# Nanobody variants against a lasso peptide chaperone

The target is a lasso peptide biosynthesis PqqD family chaperone from Actinomycetes.

Target sequence: MPAQLRPDVTLTPTDDGAVLLDERSGRYYQLNRTALLVLRSLLDGRTAEETAADLSARHPVTADRARADVDRLHETLRTAGLVTGGPGAGGPAGTGAGTAG

Starting nanobody, numbered sequentially along the chain: QVQLVETGGGLVQPGGSLRLSCTASGFTISEWSMYWVRQAPGKGLEWLSGISGGSGATSYARSVKGRFTISRDNAKNTLYLQMNSLQPDDTAVYFCVKALLGDSGYFGLLFWGQGTQVTVSS

In silico complex, binder last:
């Protein structure tokens, strides 16, 4: 399943990355260029593995570090209620209960 | 749940001072890098100051160095920005910002407060 931004979340590109605005809460999240790259890859339906391979090809990080960074970003955005779905979406705390505030 | 609540904004005359506060909940402020950022009307975002998690090392943009001071009170879990010698071009919304990922500069995600308005009237 591809990752999706929640409908009330706006992604706005900037010179140095992007801003996510959660219109429901009025909260801002800023991604640098690398984090934006990862987010867009996941939104395009690429796997965490494919995304990590691309990340490690562009930066001097190991494949294991790249995979952990992709997973960490995805989990952080999901826990913040900005993103649904994506790799591992059927996992623990988000199922049924969701992140509804 | 991570929350950042900014207070202390308002209307001030040129040459005046304000102290902004940012009370954090859901995390321990001293463990994370924190920043102040502002956005003036019709302009982009401007990083102003930061304080590193752990060491508490501070840094400042050239535009505010010597006039603004970042600090924190770990007992109150609160970040401060003391702003002196304010001028009309300091008019902006000021945001408290927390790093969500504790990595270097290659991979970053930041959480922003809702902001507090500072207006320096002429």
């Amino acid at each position: 399943m591809p990752a999706q931004l929640r409908p009330d979340v706006t992604l706005t590109p900037t010179d140095d990355g992007a801003v996510l605005l959660d219109e429901r809460s009025g909260r801002y999240y800023q991604l640098n260029r690398t984090a934006l790259l990862v987010l867009r890859s996941l939104l395009d339906g690429r796997t965490a593995e494919e995304t990590a391979a691309d990340l490690s090809a562009r930066h001097p990080v190991t494949a294991d570090r790249a995979r952990a960074d992709v997973d960490r970003l995805h989990e952080t955005l999901r826990t913040a209620g900005l993103v649904t779905g994506g790799p591992g979406a059927g996992g623990p705390a988000g199922t049924g209960a969701g992140t509804a505030g | 749940q991570v929350q950042l609540v900014e207070t202390g904004g308002g209307l001030v005359q040129p040459g005046g001072s304000l102290r902004l506060s940012c009370t954090a909940s859901g995390f321990t402020i001293s463990e994370w890098s924190m920043y102040w950022v502002r956005q003036a009307p019709g302009k982009g975002l401007e990083w102003l100051s930061g304080i590193s998690g752990g060491s508490g090392a501070t840094s400042y943009a050239r535009s505010v160095k010597g006039r603004f001071t970042i600090s924190r009170d770990n007992a109150k879990n609160t970040l401060y920005l003391q702003m002196n010698s304010l001028q009309p071009d300091d008019t902006a919304v000021y945001f408290c910002v927390k790093a969500l990922l504790g990595d270097s500069g290659y991979f970053g995600l930041l959480f922003w407060g809702q902001g507090t308005q500072v207006t320096v009237s002429s």

All structures and binding outcomes here come from computation, and none has been measured.

## 1. Y to H at position 106

Substituting Y to H at position 106, in the binder's CDR3 loop, is predicted to be deleterious. The tyrosine rests against target T34, L55, H59 and V61 and hydrogen bonds to D69, while its backbone bonds to target N32 and T34. The shorter histidine may reach less of this surface, but the mutant cannot be placed reliably enough to tell. The starting design remains the incumbent.

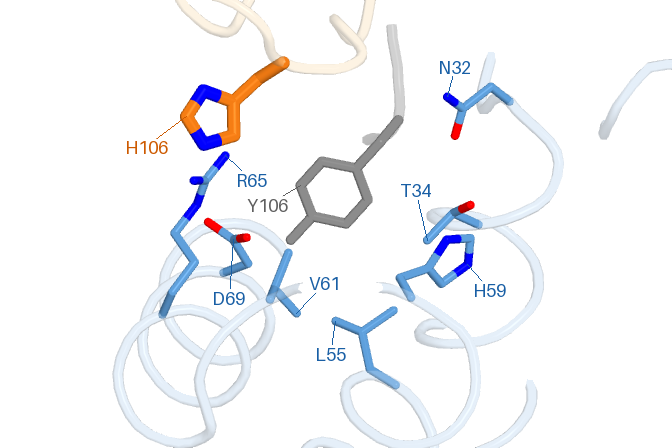
Y to H at position 106, laid onto the incumbent's pose, with the old side chain gray, the new one orange and target residues, including T34, H59 and D69, blue. In every panel, a dashed line is a polar contact in that particular model; the text follows the consensus of the predictions, so the two can differ.

## 2. G to T at position 108

With G to T at position 108 of CDR3, the nanobody is predicted to bind far better, and this mutant becomes the incumbent. Both residues make the same backbone hydrogen bonds to N32, on a target strand, so the contacts do not explain the gain. Threonine favors an extended backbone and may hold this segment ready for strand pairing better than flexible glycine does.

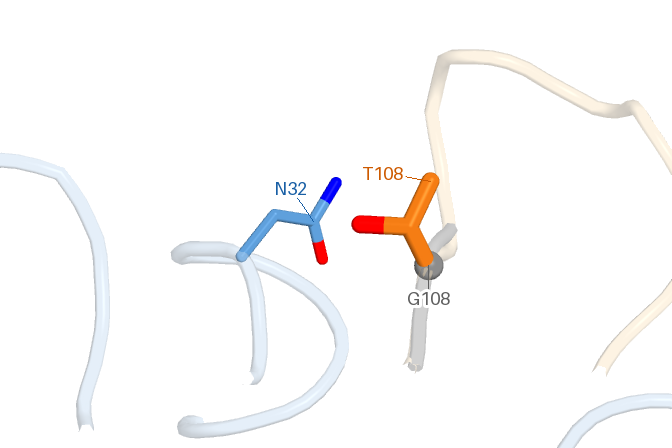
G to T at position 108, beside target N32.

## 3. D to G at position 103

Changing D to G at position 103, also in CDR3, is predicted to destabilize the complex greatly. The aspartate forms a salt bridge with target R72 in the starting design but has no consistent partner in the incumbent. Glycine only grazes target R65 and D69, and the binder shifts its position. Added loop flexibility may be the cost.

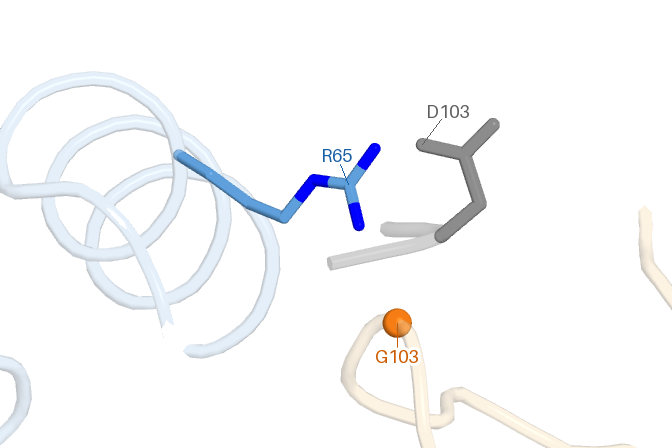
D to G at position 103 near target R65, with the old binder laid onto the new pose.

## 4. L to I at position 110

The CDR3 substitution L to I at position 110 is predicted to be strongly deleterious. Leucine pairs its backbone with that of Q30 on the target strand, whereas the isoleucine mutant has no dependable binding arrangement. Branching closer to the backbone might disturb the pairing, although isoleucine usually suits strands and the contacts offer no clear explanation.

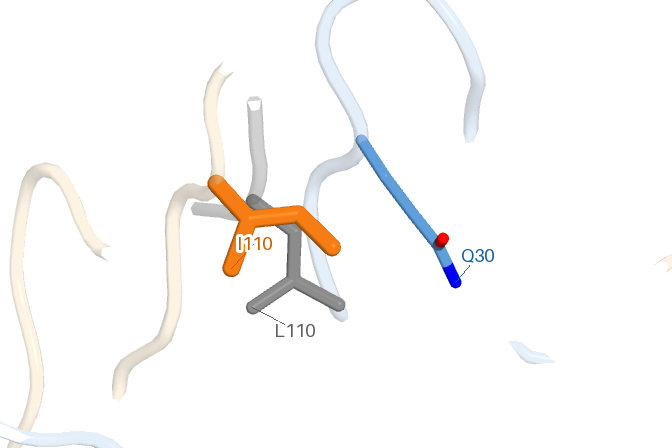
L to I at position 110, beside target Q30.

## 5. F to L at position 107

A mutant with F to L at position 107 of CDR3 is predicted to bind better. Phenylalanine sits among the target's helices, against T34, A35, V38, D69 and L73. Leucine keeps all of these but V38, and the binder's neighboring Y106 gains packing against target D69. A smaller side chain that is still hydrophobic may let the loop settle more comfortably. L107 joins T108 in the incumbent.

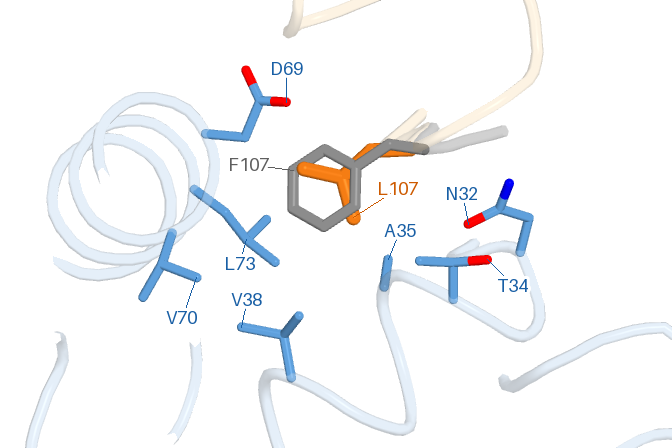
F to L at position 107, among target T34, A35, V38, D69 and L73.

## 6. L to Y at position 110

On its own, L to Y at position 110 is predicted to destabilize the complex. The backbone bond to target Q30 survives, but the binder's V2 loses its backbone hydrogen bond to target R27. That loss may reflect a small adjustment around the larger ring. The incumbent stands.

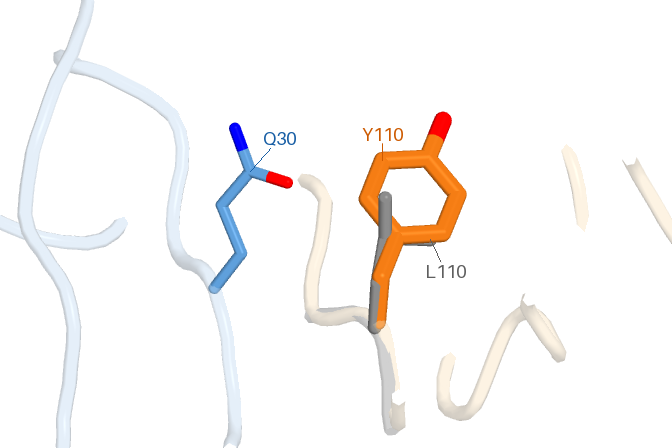
L to Y at position 110, beside target Q30.

## 7. D to G at position 103

Made this time alongside L107, D to G at position 103 is predicted to be deleterious. The aspartate now lies near target D69, another negative charge, while glycine makes only glancing contact with target R65. Removing a repulsion should help, so the result again suggests a cost in loop shape or flexibility.

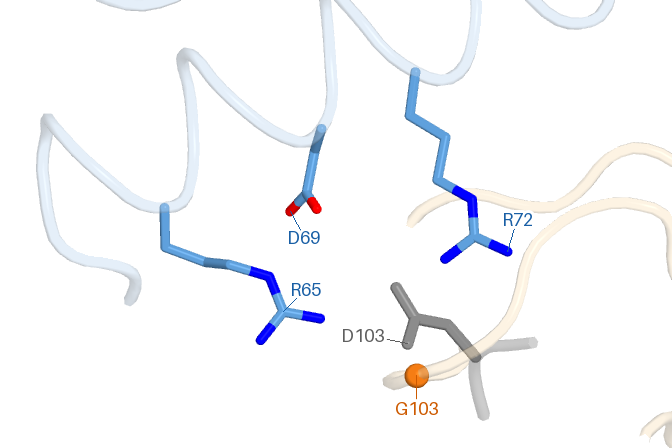
D to G at position 103, with target R65, D69 and R72.

## 8. L to R at position 107

The nanobody is predicted to bind far worse with L to R at position 107. Leucine nestles against target T34, A35, D69 and L73, and no reliable placement emerges with arginine. Even with an acidic residue nearby, this largely nonpolar pocket probably cannot compensate for burying a long, charged side chain.

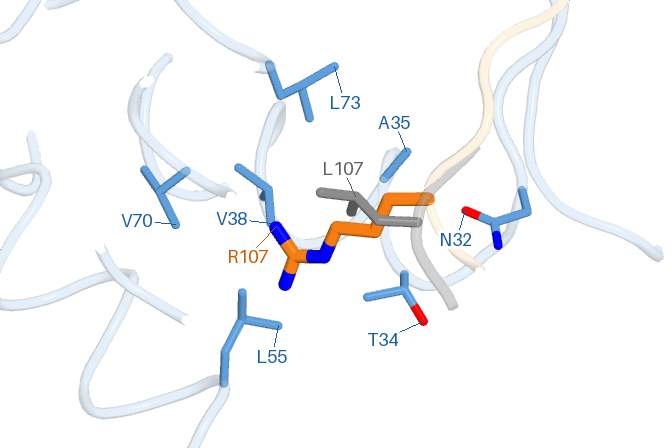
L to R at position 107, laid onto the incumbent's pose, with target T34, A35, V38 and L73.

## 9. F to Y at position 111

Substituting F to Y at position 111, in CDR3, is predicted to destabilize the complex severely. Both rings lie against R27 and Y29 on the target strand, and tyrosine adds a hydrogen bond to R27. These contacts do not account for the loss. One possibility is that the hydroxyl gives up more in leaving water than it recovers at the interface.

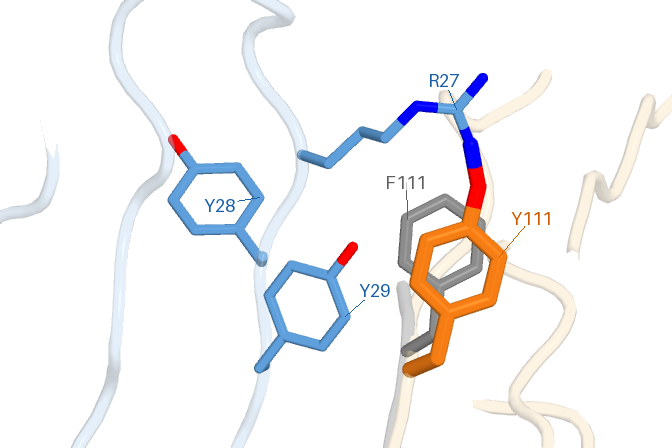
F to Y at position 111, with target R27, Y28 and Y29.

## 10. L to H at position 107

L to H at position 107 is predicted to be highly deleterious. Histidine retains leucine's packing partners, reaches target L55, and hydrogen bonds to target T34 and the backbone of A35. Meanwhile, binder Y106 stops packing against target D69. The added bonds seem insufficient to pay for placing a polar ring in a hydrophobic pocket.

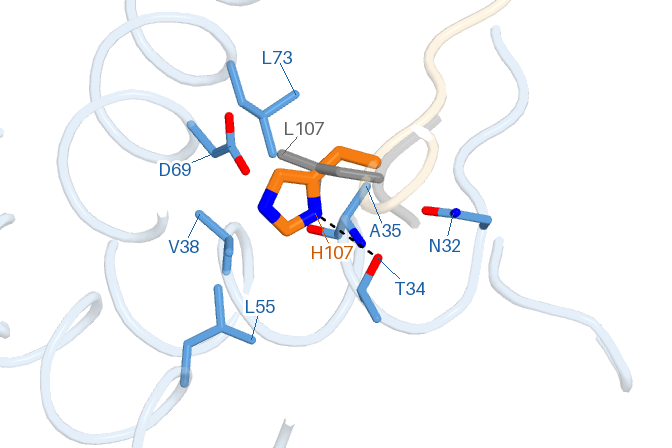
L to H at position 107, among target T34, A35, L55, D69 and L73.

## 11. Y to R at position 106, L to K at positions 107 and 109

This mutant combines Y to R at position 106, L to K at position 107 and L to K at position 109, and is predicted to bind far worse. In the incumbent, Y106 and L107 cover the target surface around T34 and D69, while L109 meets target L31, L73, T76 and L77. With all three CDR3 residues positively charged, the binder's placement becomes uncertain. Lost hydrophobic packing is a likely cause, though the individual effects cannot be separated.

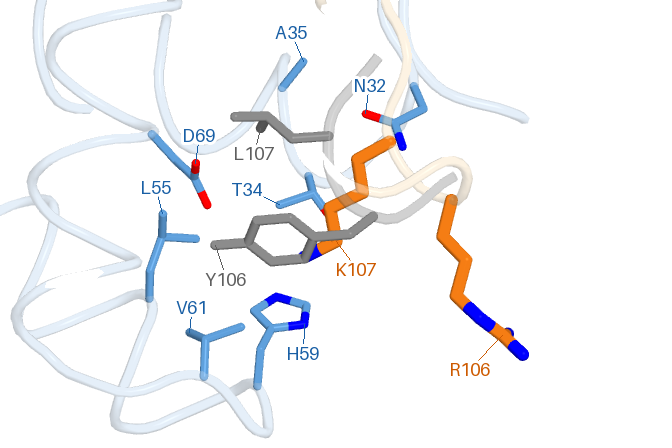
Y to R at position 106 and L to K at position 107, laid onto the incumbent's pose, near target T34, L55 and D69.

## 12. G to R at position 102, Y to D at position 106, L to Y at position 110

Together, the CDR3 substitutions G to R at position 102, Y to D at position 106 and L to Y at position 110 are predicted to be beneficial. All three enter the incumbent.

Binder position 102 only brushes target R72 before and after, and position 110 keeps its backbone bond to target Q30. D106 retains packing on target T34 and a backbone bond to N32, but gives up the tyrosine's other contacts. Elsewhere, the binder's D103 backbone bonds to target R65, L107 reaches target V38, and T108 gains a hydrogen bond to target N32.

The loop may be seating itself more closely, but no single substitution can take the credit. Y110 alone is predicted to be deleterious, so its companions appear to offset or alter its effect.

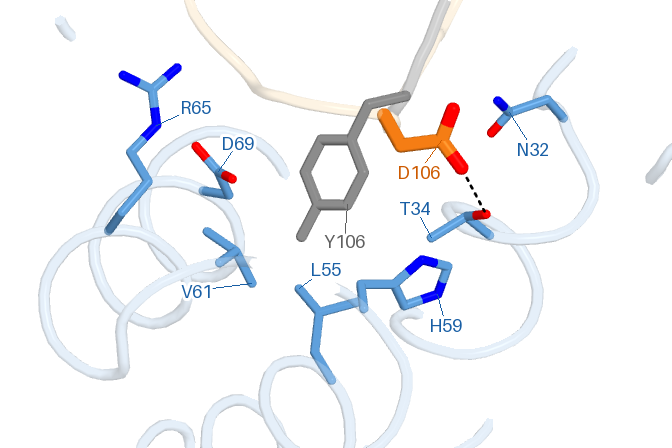
Y to D at position 106, with target N32, T34, L55, H59, V61, R65 and D69.

## 13. L to D at position 101

Binding is predicted to be much worse with L to D at position 101. This CDR3 leucine lies along a target helix, touching R72, L73 and T76, and the aspartate mutant yields no trustworthy pose. A possible salt bridge to target R72 is apparently a poor exchange for that nonpolar contact.

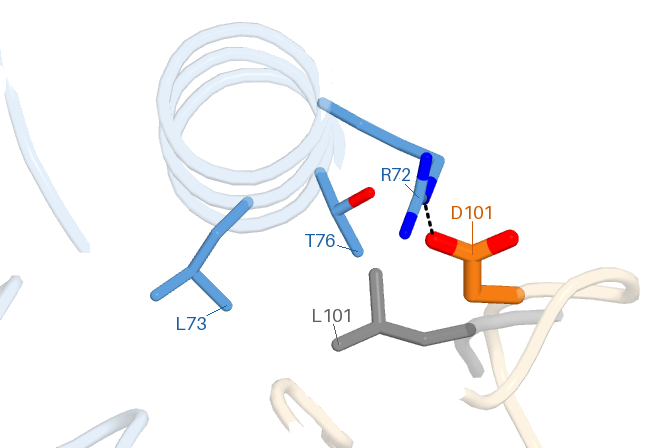
L to D at position 101, with target R72, L73 and T76.

## 14. L to H at position 107

In the incumbent that carries D106, L to H at position 107 is again predicted to be strongly deleterious. Leucine here contacts target T34, A35, V38, D69 and L73, while the histidine mutant cannot be positioned with confidence. The pocket's apparent preference for a nonpolar occupant persists despite the changed neighbor.

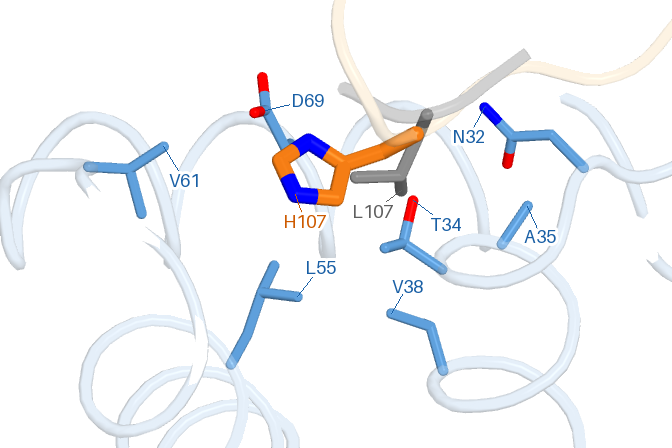
L to H at position 107, with target T34, A35, V38, L55 and D69.

## 15. L to Y at position 107

Changing L to Y at position 107 is predicted to destabilize the complex sharply. Tyrosine keeps target T34, V38 and D69 and picks up L55, but loses A35 and L73. Since phenylalanine reaches both of those in earlier designs, the hydroxyl may be steering the ring out of its seat.

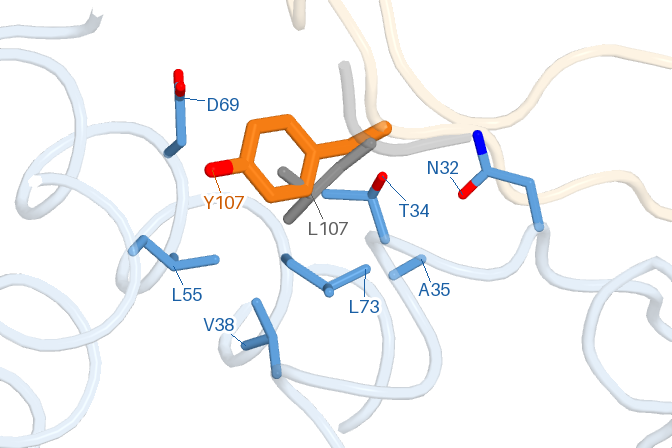
L to Y at position 107, among target T34, A35, V38, L55, D69 and L73.

## 16. L to D at position 101, G to Y at position 105, L to P at position 107

Combining L to D at position 101, G to Y at position 105 and L to P at position 107 gives a mutant predicted to bind far worse. D101 leaves the target helix and only skims target N32, and P107 loses target V38 and L73. Where G105 in CDR3 hardly meets target R65 and D69, tyrosine packs against both, along with T34, L55, H59 and V61, and adds hydrogen bonds.

The binder shifts, bringing its framework residues Q39 and L45 against target Y28 and breaking the contacts of V2, L100 and D103 with target R27, Y29 and R65, respectively. D101 is already predicted to be very harmful alone, but the effects of the other two substitutions are not isolated.

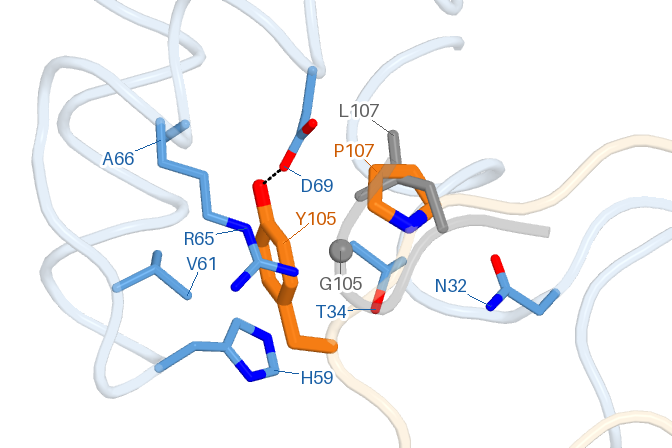
L to P at position 107 and G to Y at position 105, near target T34, H59, V61, R65 and D69.

## The best design and what the target favors

Mutant 12 is the overall best, with a confidently modelled interface, and is predicted to bind far better than the start. It carries R102, D106, L107, T108 and Y110.

Final sequence: QVQLVETGGGLVQPGGSLRLSCTASGFTISEWSMYWVRQAPGKGLEWLSGISGGSGATSYARSVKGRFTISRDNAKNTLYLQMNSLQPDDTAVYFCVKALLRDSGDLTLYFWGQGTQVTVSS

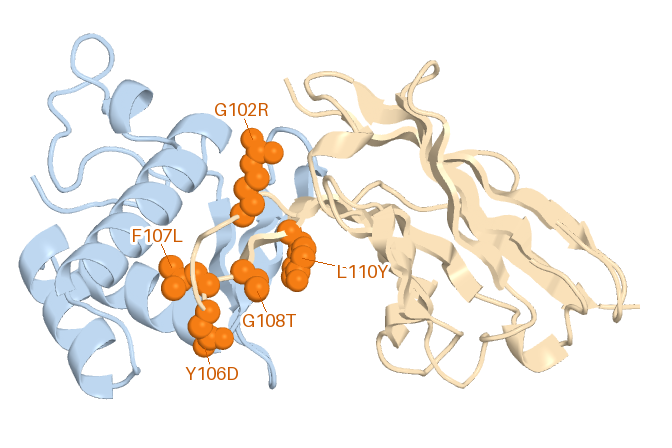
The final complex, with the target pale blue, the binder pale orange and side chains that differ from the start as orange spheres.

The predictions favor a binder that pairs with the target's strand, using the backbones of T108, Y110 and framework W112 to meet target N32, Q30 and Y28, respectively. Threonine is much preferred to glycine at binder position 108. Position 110 takes leucine, or tyrosine in the company of R102 and D106, while isoleucine fares badly.

They also favor hydrophobic side chains beside that strand. Binder L101, L107 and L109 gather around target L73, and binder L100 and F111 cover target Y29. Leucine is the best residue tried at 107, ahead of phenylalanine. Position 106 need not be aromatic, since aspartate serves in the final combination.

The substitutions to avoid, on these predictions, are arginine, histidine or tyrosine at 107, aspartate at 101, glycine at 103, histidine at 106 and tyrosine at 111. At 107 and 111, a nonpolar fit is favored even over alternatives that add hydrogen bonds.